The starting design is an antibody Fv modelled against a phosphopantetheine-binding protein from Actinomycetes. All structures and binding outcomes here are computed, not measured.

Target: MLSGPDEGRSPRAELVEHITEVWRDVLGVDRIDPDQDFFELGGHSLGAIRTASRLGEELGRDLSLRVIFEHRTVDALAAAIVNDDGVA

Starting design: VH: QVQLQQSGPRLVRPSQTLSLTCAISGDSISSSDVFWSWIRQSPSRGLEWLGRTQYRGRPSNEYAVSVKSRITVNPDTSRNQFTLQLNSVTPEDTALYYCARILDLIGIIYIDYWGQGTLVTVSS VL: QSALTQPASVSGSPGQSITISCTGTSSDIGKYDFVTWYQQHPDKAPKVLLYYVSKRASGVSSRFSGSKSGNTASLTISGLQAEDQADYHCSSLASNGEFVFGGGTKLTVL

Numbering runs sequentially along each chain, not by an antibody scheme. CDR-H3 sits on target Ser45 and Leu46, with heavy-chain Asp104 hydrogen bonding to their backbone. Heavy-chain Asp33 reaches target His44, while CDR-H2 meets target Gly28, Gly42 and Arg50. The light chain covers target Ile49 and Leu65 and forms a salt bridge with target Asp62.

## Variant 1

Heavy-chain Arg56→Lys with Asp104→Gly is predicted to make the antibody bind far worse than the starting design. Arg56 originally hydrogen bonds to the backbone of target Leu27 and Gly42. Lysine offers fewer donors, and glycine deletes the carboxylate holding target Ser45 and Leu46. Either could matter, but no reliable pose emerges to separate them.

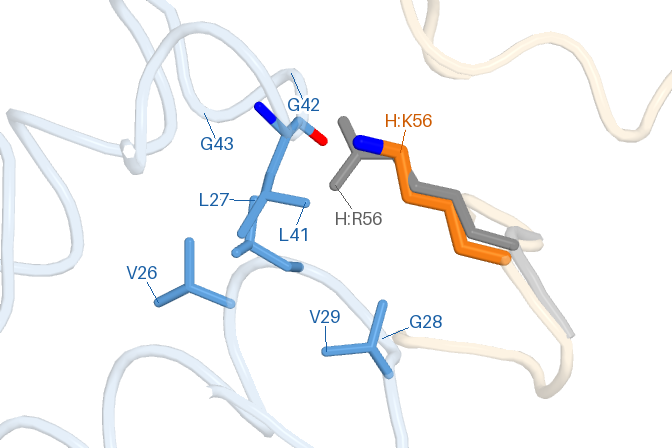
Heavy-chain Arg56→Lys is overlaid on the earlier pose, old side chain gray and new orange, with target residues including Leu27 and Gly42 in blue. Dashes in these pictures mark polar contacts in a single prediction; the text goes by what most predictions agree on, which may be fewer bonds.

## Variant 2

With light-chain Ser95→Tyr, the modelled complex seems about as tightly bound. Serine's backbone hydrogen bond to target Ser53 gives way to glancing contact with target Ile49 and Ser53. New CDR-H2 backbone bonds to target Gly28 may compensate. The starting design stays.

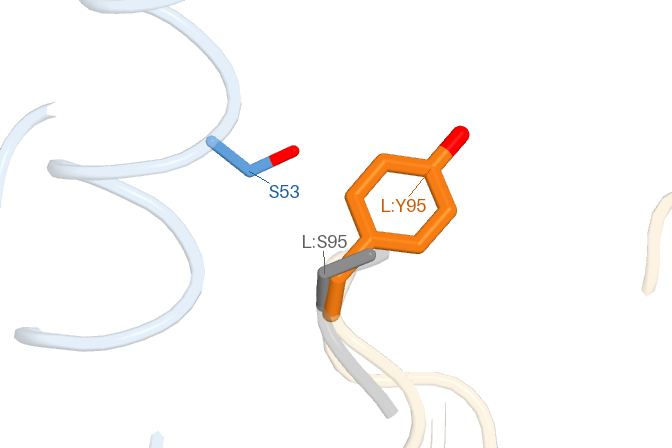
Light-chain Ser95→Tyr appears beside target Ser53.

## Variant 3

Given heavy-chain Leu105→His, the variant is expected to fall short of the starting design in binding. The backbone still bonds to target Ser45, but this residue's packing against target His44 disappears, suggesting that a polar ring fits less well than leucine.

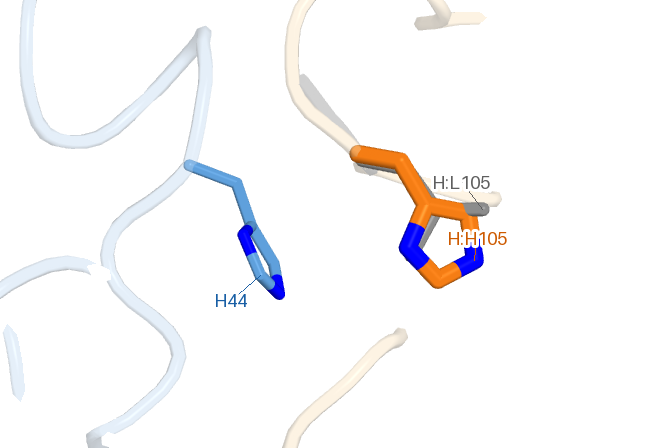
Heavy-chain Leu105→His appears beside target His44.

## Variant 4

Heavy-chain Gly107→Lys plus Ile111→Phe moves predicted binding up, making this the best design so far. Neither new residue holds a steady target contact, and heavy-chain positions 105 and 107 lose backbone bonds to target Ser45. Meanwhile, heavy-chain Asp33 and Asp104 gain packing against target His44, and heavy-chain Ser60 bonds to target Val26's backbone. The benefit may be indirect, through loop shape, and cannot be assigned to either substitution. Both carry forward.

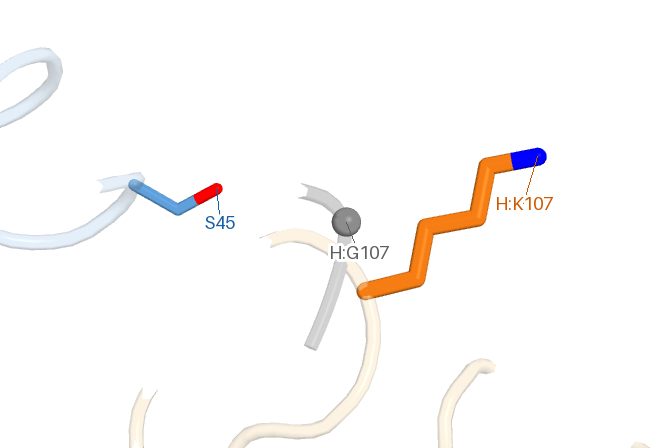
Heavy-chain Gly107→Lys is shown with target Ser45.

## Variant 5

Computationally, the antibody carrying heavy-chain Leu103→Val binds comparably to the best design so far. Neither side chain consistently touches the target, which probably explains the tolerance. Leucine stays.

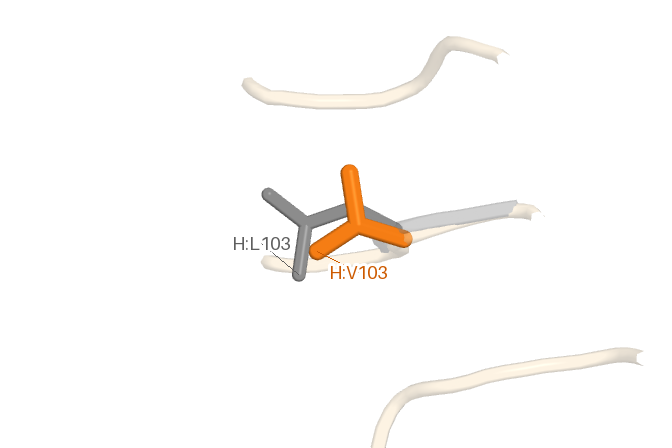
Heavy-chain Leu103→Val has no target residue close enough to draw.

## Variant 6

Versus the best design so far, heavy-chain Asp104→Glu is predicted to give the weaker binder. Glutamate keeps the hydrogen bonds to the target backbone but stops packing against target Ser45. Contacts elsewhere with target Phe39, Leu46 and Ile49 also go. The extra methylene plausibly preserves the bonds at the cost of displacing neighbours.

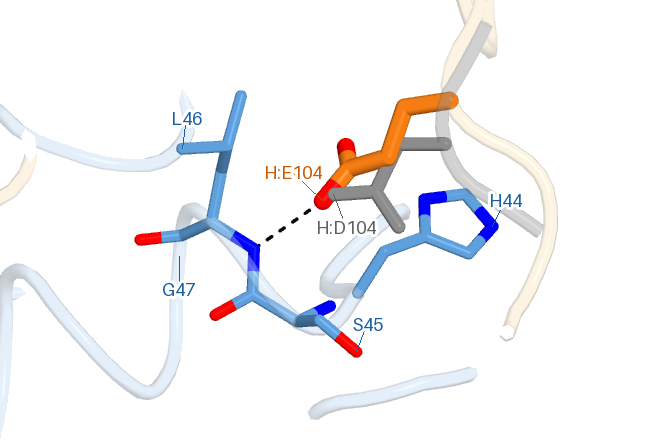
Heavy-chain Asp104→Glu is shown with target His44, Ser45 and Leu46.

## Variant 7

Heavy-chain Asp33→Asn makes the antibody bind worse in the prediction. The hydrogen bond to target His44 survives, but heavy-chain positions 33 and 104 stop packing on that ring, while heavy-chain Leu105 picks it up. A charged acceptor may suit this histidine better than a neutral amide does.

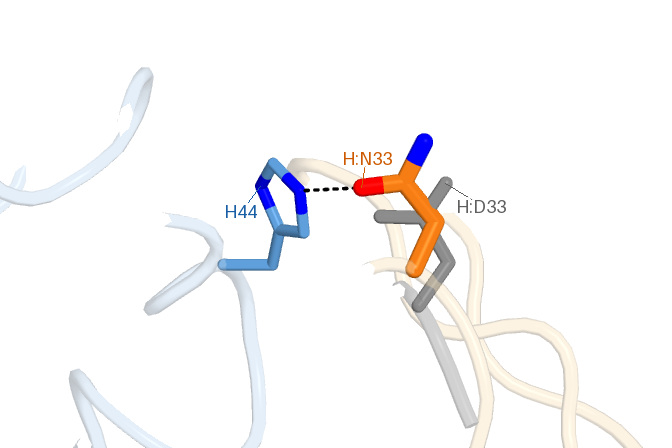
Heavy-chain Asp33→Asn appears beside target His44.

## Variant 8

With heavy-chain Phe35→Tyr and Arg56→Glu plus light-chain Leu93→Asp, the modelled complex seems far more loosely bound. Beforehand, Phe35 touches target Leu46, Arg56 meets target Gly28 and Gly42, and Leu93 lies against target Leu46 and Ile49. Afterwards, the antibody cannot be placed reliably. Burying aspartate against hydrocarbon is a plausible cost, though the other substitutions may contribute.

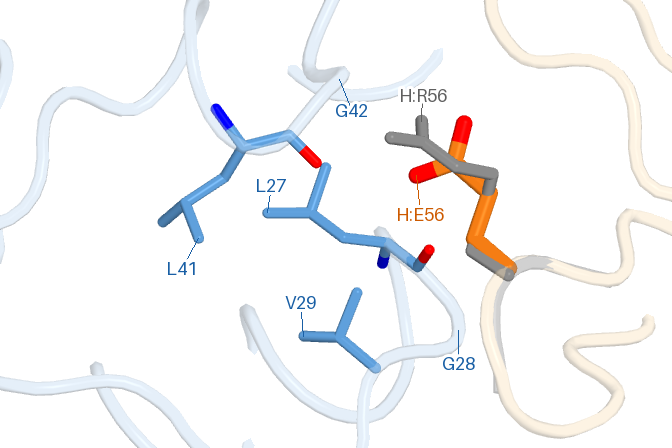
Heavy-chain Arg56→Glu is overlaid on the earlier pose near target Gly28 and Gly42.

## Variant 9

Given light-chain Gly97→Glu, the variant is expected to surpass the best design so far in binding. Glycine only grazes target Leu46 and Ile49, whereas glutamate packs against target Leu46 and Arg50 and forms a salt bridge with the latter. That charge pairing probably helps, especially with positive heavy-chain Arg52 starting out near the same arginine. The pose also shifts, bringing heavy-chain Ile106 onto target Phe69 and restoring heavy-chain Leu105's backbone bonding to target Ser45, while some CDR-H2 contacts go. Glu97 carries forward.

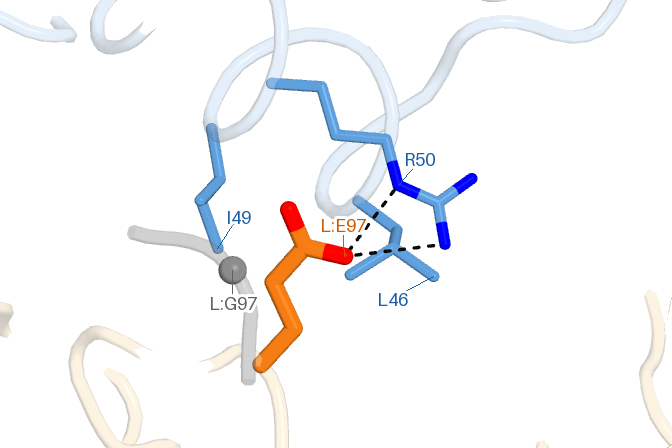
Light-chain Gly97→Glu is shown with target Leu46, Ile49 and Arg50.

## Variant 10

Heavy-chain Ile109→Leu leaves predicted binding roughly flat. Isoleucine rests against target Ser45 and Leu46, while leucine only brushes them and target Ile49, so snug packing here appears dispensable. Isoleucine stays.

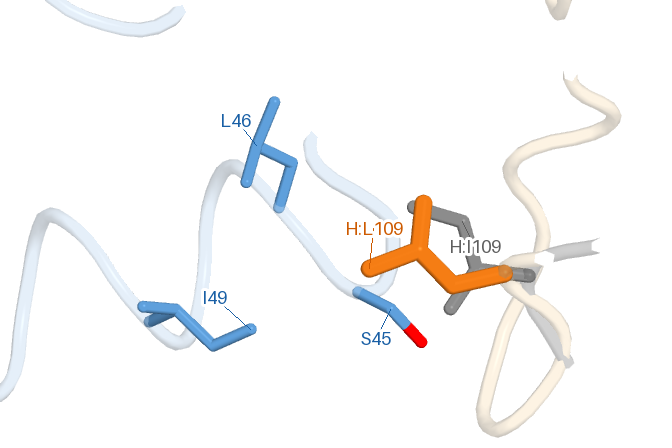
Heavy-chain Ile109→Leu appears near target Ser45, Leu46 and Ile49.

## Variant 11

Computationally, the antibody carrying heavy-chain Asp104→His, Leu105→Ser and Lys107→Phe binds less well than the best design so far. His104 still bonds to the target backbone. Phe107 keeps the contacts lysine now makes with target Ser45 and Phe69. Ser105 loses packing on target His44 and some backbone bonding to target Ser45. Those losses or the missing negative charge could be responsible.

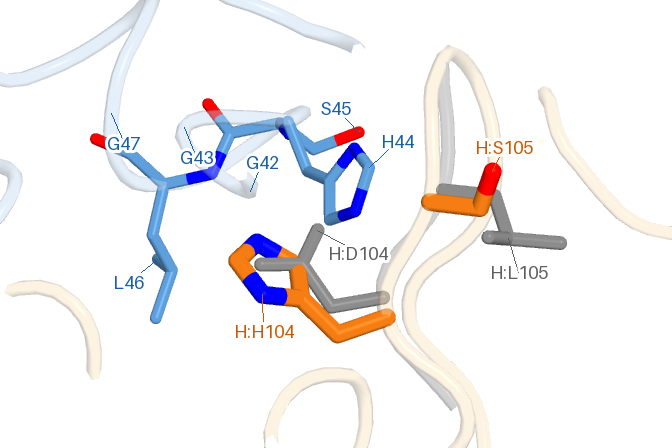
Heavy-chain Asp104→His and Leu105→Ser are shown with target His44, Ser45 and Leu46.

## Variant 12

Versus the best design so far, heavy-chain Phe35→Asn with Ile106→Pro is predicted to give about as good a binder. Asn35 largely withdraws from target Leu46, but heavy-chain Arg52 and Asp104 gain packing there. Pro106 keeps target Phe39 and trades target Phe69 for His44. These exchanges may cancel out, and the variant is not kept.

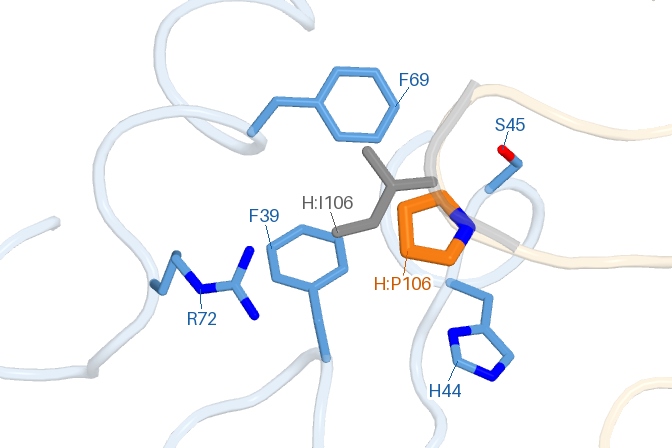
Heavy-chain Ile106→Pro appears near target Phe39, His44 and Phe69.

## Variant 13

Heavy-chain Ile108→Thr makes little difference to computed binding. Both residues bond to target Ser45 through their backbone, so side-chain identity probably matters little. Isoleucine stays.

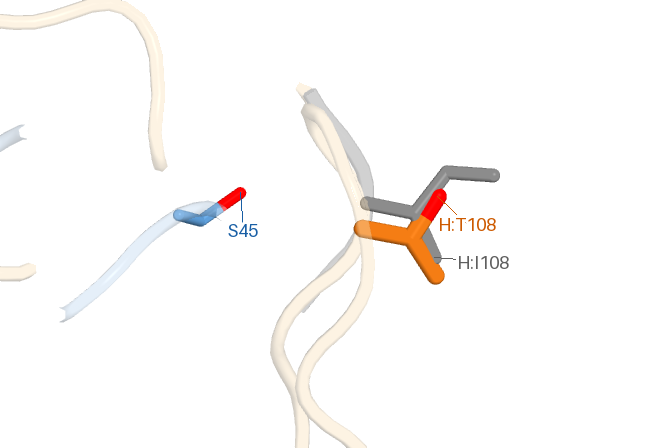
Heavy-chain Ile108→Thr appears beside target Ser45.

## Variant 14

With heavy-chain Ile102→Val and Leu105→Ala plus light-chain Glu97→Val, the modelled complex seems more loosely bound. Position 102 has no lasting target contact either way. Ala105 keeps its backbone bonds but no longer reaches target His44. Val97 still touches target Leu46 but cannot pair with target Arg50. Both losses fit earlier results, though their shares are unknown.

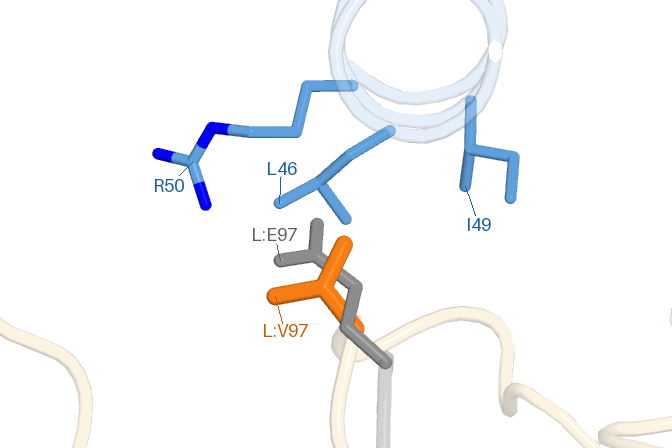
Light-chain Glu97→Val is shown with target Leu46, Ile49 and Arg50.

## Variant 15

Given light-chain Tyr32→Phe, the variant is expected to roughly equal the best design so far in binding. Either ring covers target Ile49 and Leu65, suggesting the hydroxyl adds little. Tyrosine stays.

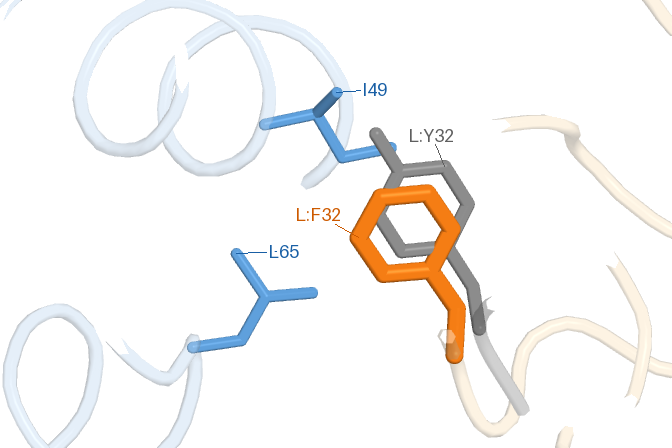
Light-chain Tyr32→Phe appears beside target Ile49 and Leu65.

## Variant 16

Heavy-chain Phe35→Asn and Arg56→Tyr plus light-chain Ser95→Ile move predicted binding up, and all are kept. Arg56 by now only skims target Leu41 and Gly42, whereas tyrosine packs against target His44. Asn35 again retreats from target Leu46, and position 95 has no stable contact before or after. Heavy-chain Gln54 gains a hydrogen bond to target Arg50 as heavy-chain Glu62 loses its salt bridge there, and heavy-chain Arg58 pairs with target Asp25. The new ring contact is a plausible contributor, but no variant isolates it.

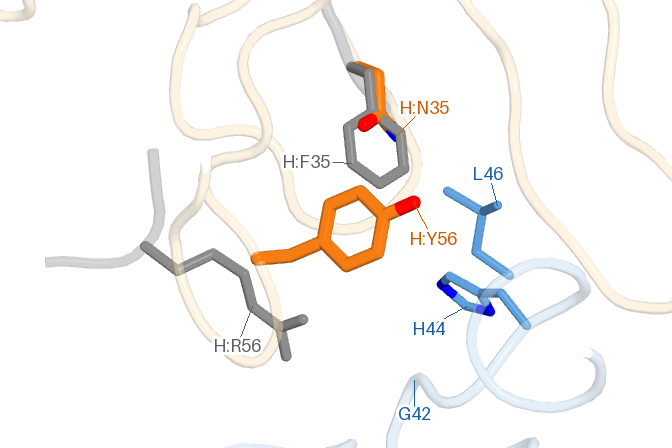
Heavy-chain Arg56→Tyr and Phe35→Asn appear near target Gly42, His44 and Leu46, with the old binder overlaid on the new pose.

## What the predictions favor

Variant 16 is the best overall, predicted to bind far better than the start, with moderate confidence in its interface. It carries heavy-chain Phe35→Asn, Arg56→Tyr, Gly107→Lys and Ile111→Phe, plus light-chain Ser95→Ile and Gly97→Glu.

Final design: VH: QVQLQQSGPRLVRPSQTLSLTCAISGDSISSSDVNWSWIRQSPSRGLEWLGRTQYYGRPSNEYAVSVKSRITVNPDTSRNQFTLQLNSVTPEDTALYYCARILDLIKIIYFDYWGQGTLVTVSS VL: QSALTQPASVSGSPGQSITISCTGTSSDIGKYDFVTWYQQHPDKAPKVLLYYVSKRASGVSSRFSGSKSGNTASLTISGLQAEDQADYHCSSLAINEEFVFGGGTKLTVL

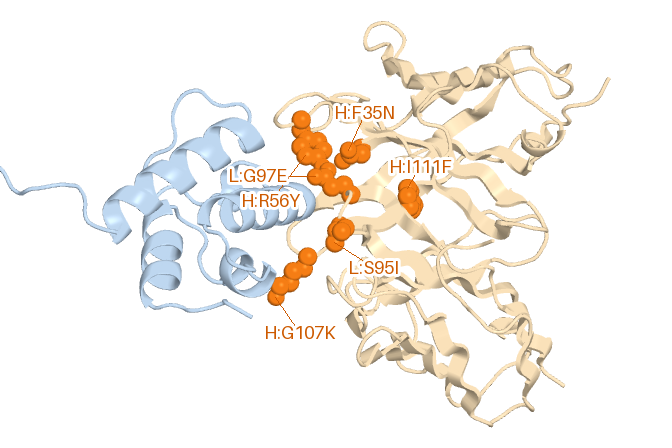
The final complex shows the target in pale blue, the binder in pale orange, and side chains that differ from the start as orange spheres.

The predictions favor an interface centred on target His44, Ser45 and Leu46, held by CDR-H3 backbone bonds and short acidic side chains at heavy-chain 33 and 104. Target Arg50 is well served by glutamate at light-chain 97. Around this polar core, the best design puts aromatic rings at light-chain 32 and 34 over target Ile49 and Leu65, a nonpolar side chain at heavy-chain 106 against target Phe39, and a possibly helpful tyrosine at heavy-chain 56.

They argue against lengthening heavy-chain Asp104 or neutralizing heavy-chain Asp33, even when the hydrogen bonds survive. Leucine remains the safest choice at heavy-chain 105, although its packing on target His44 is absent from the final model. Above all, they disfavor the combinations that strip heavy-chain Asp104 of its side chain or put an acid at light-chain 93, facing the target's hydrophobic patch.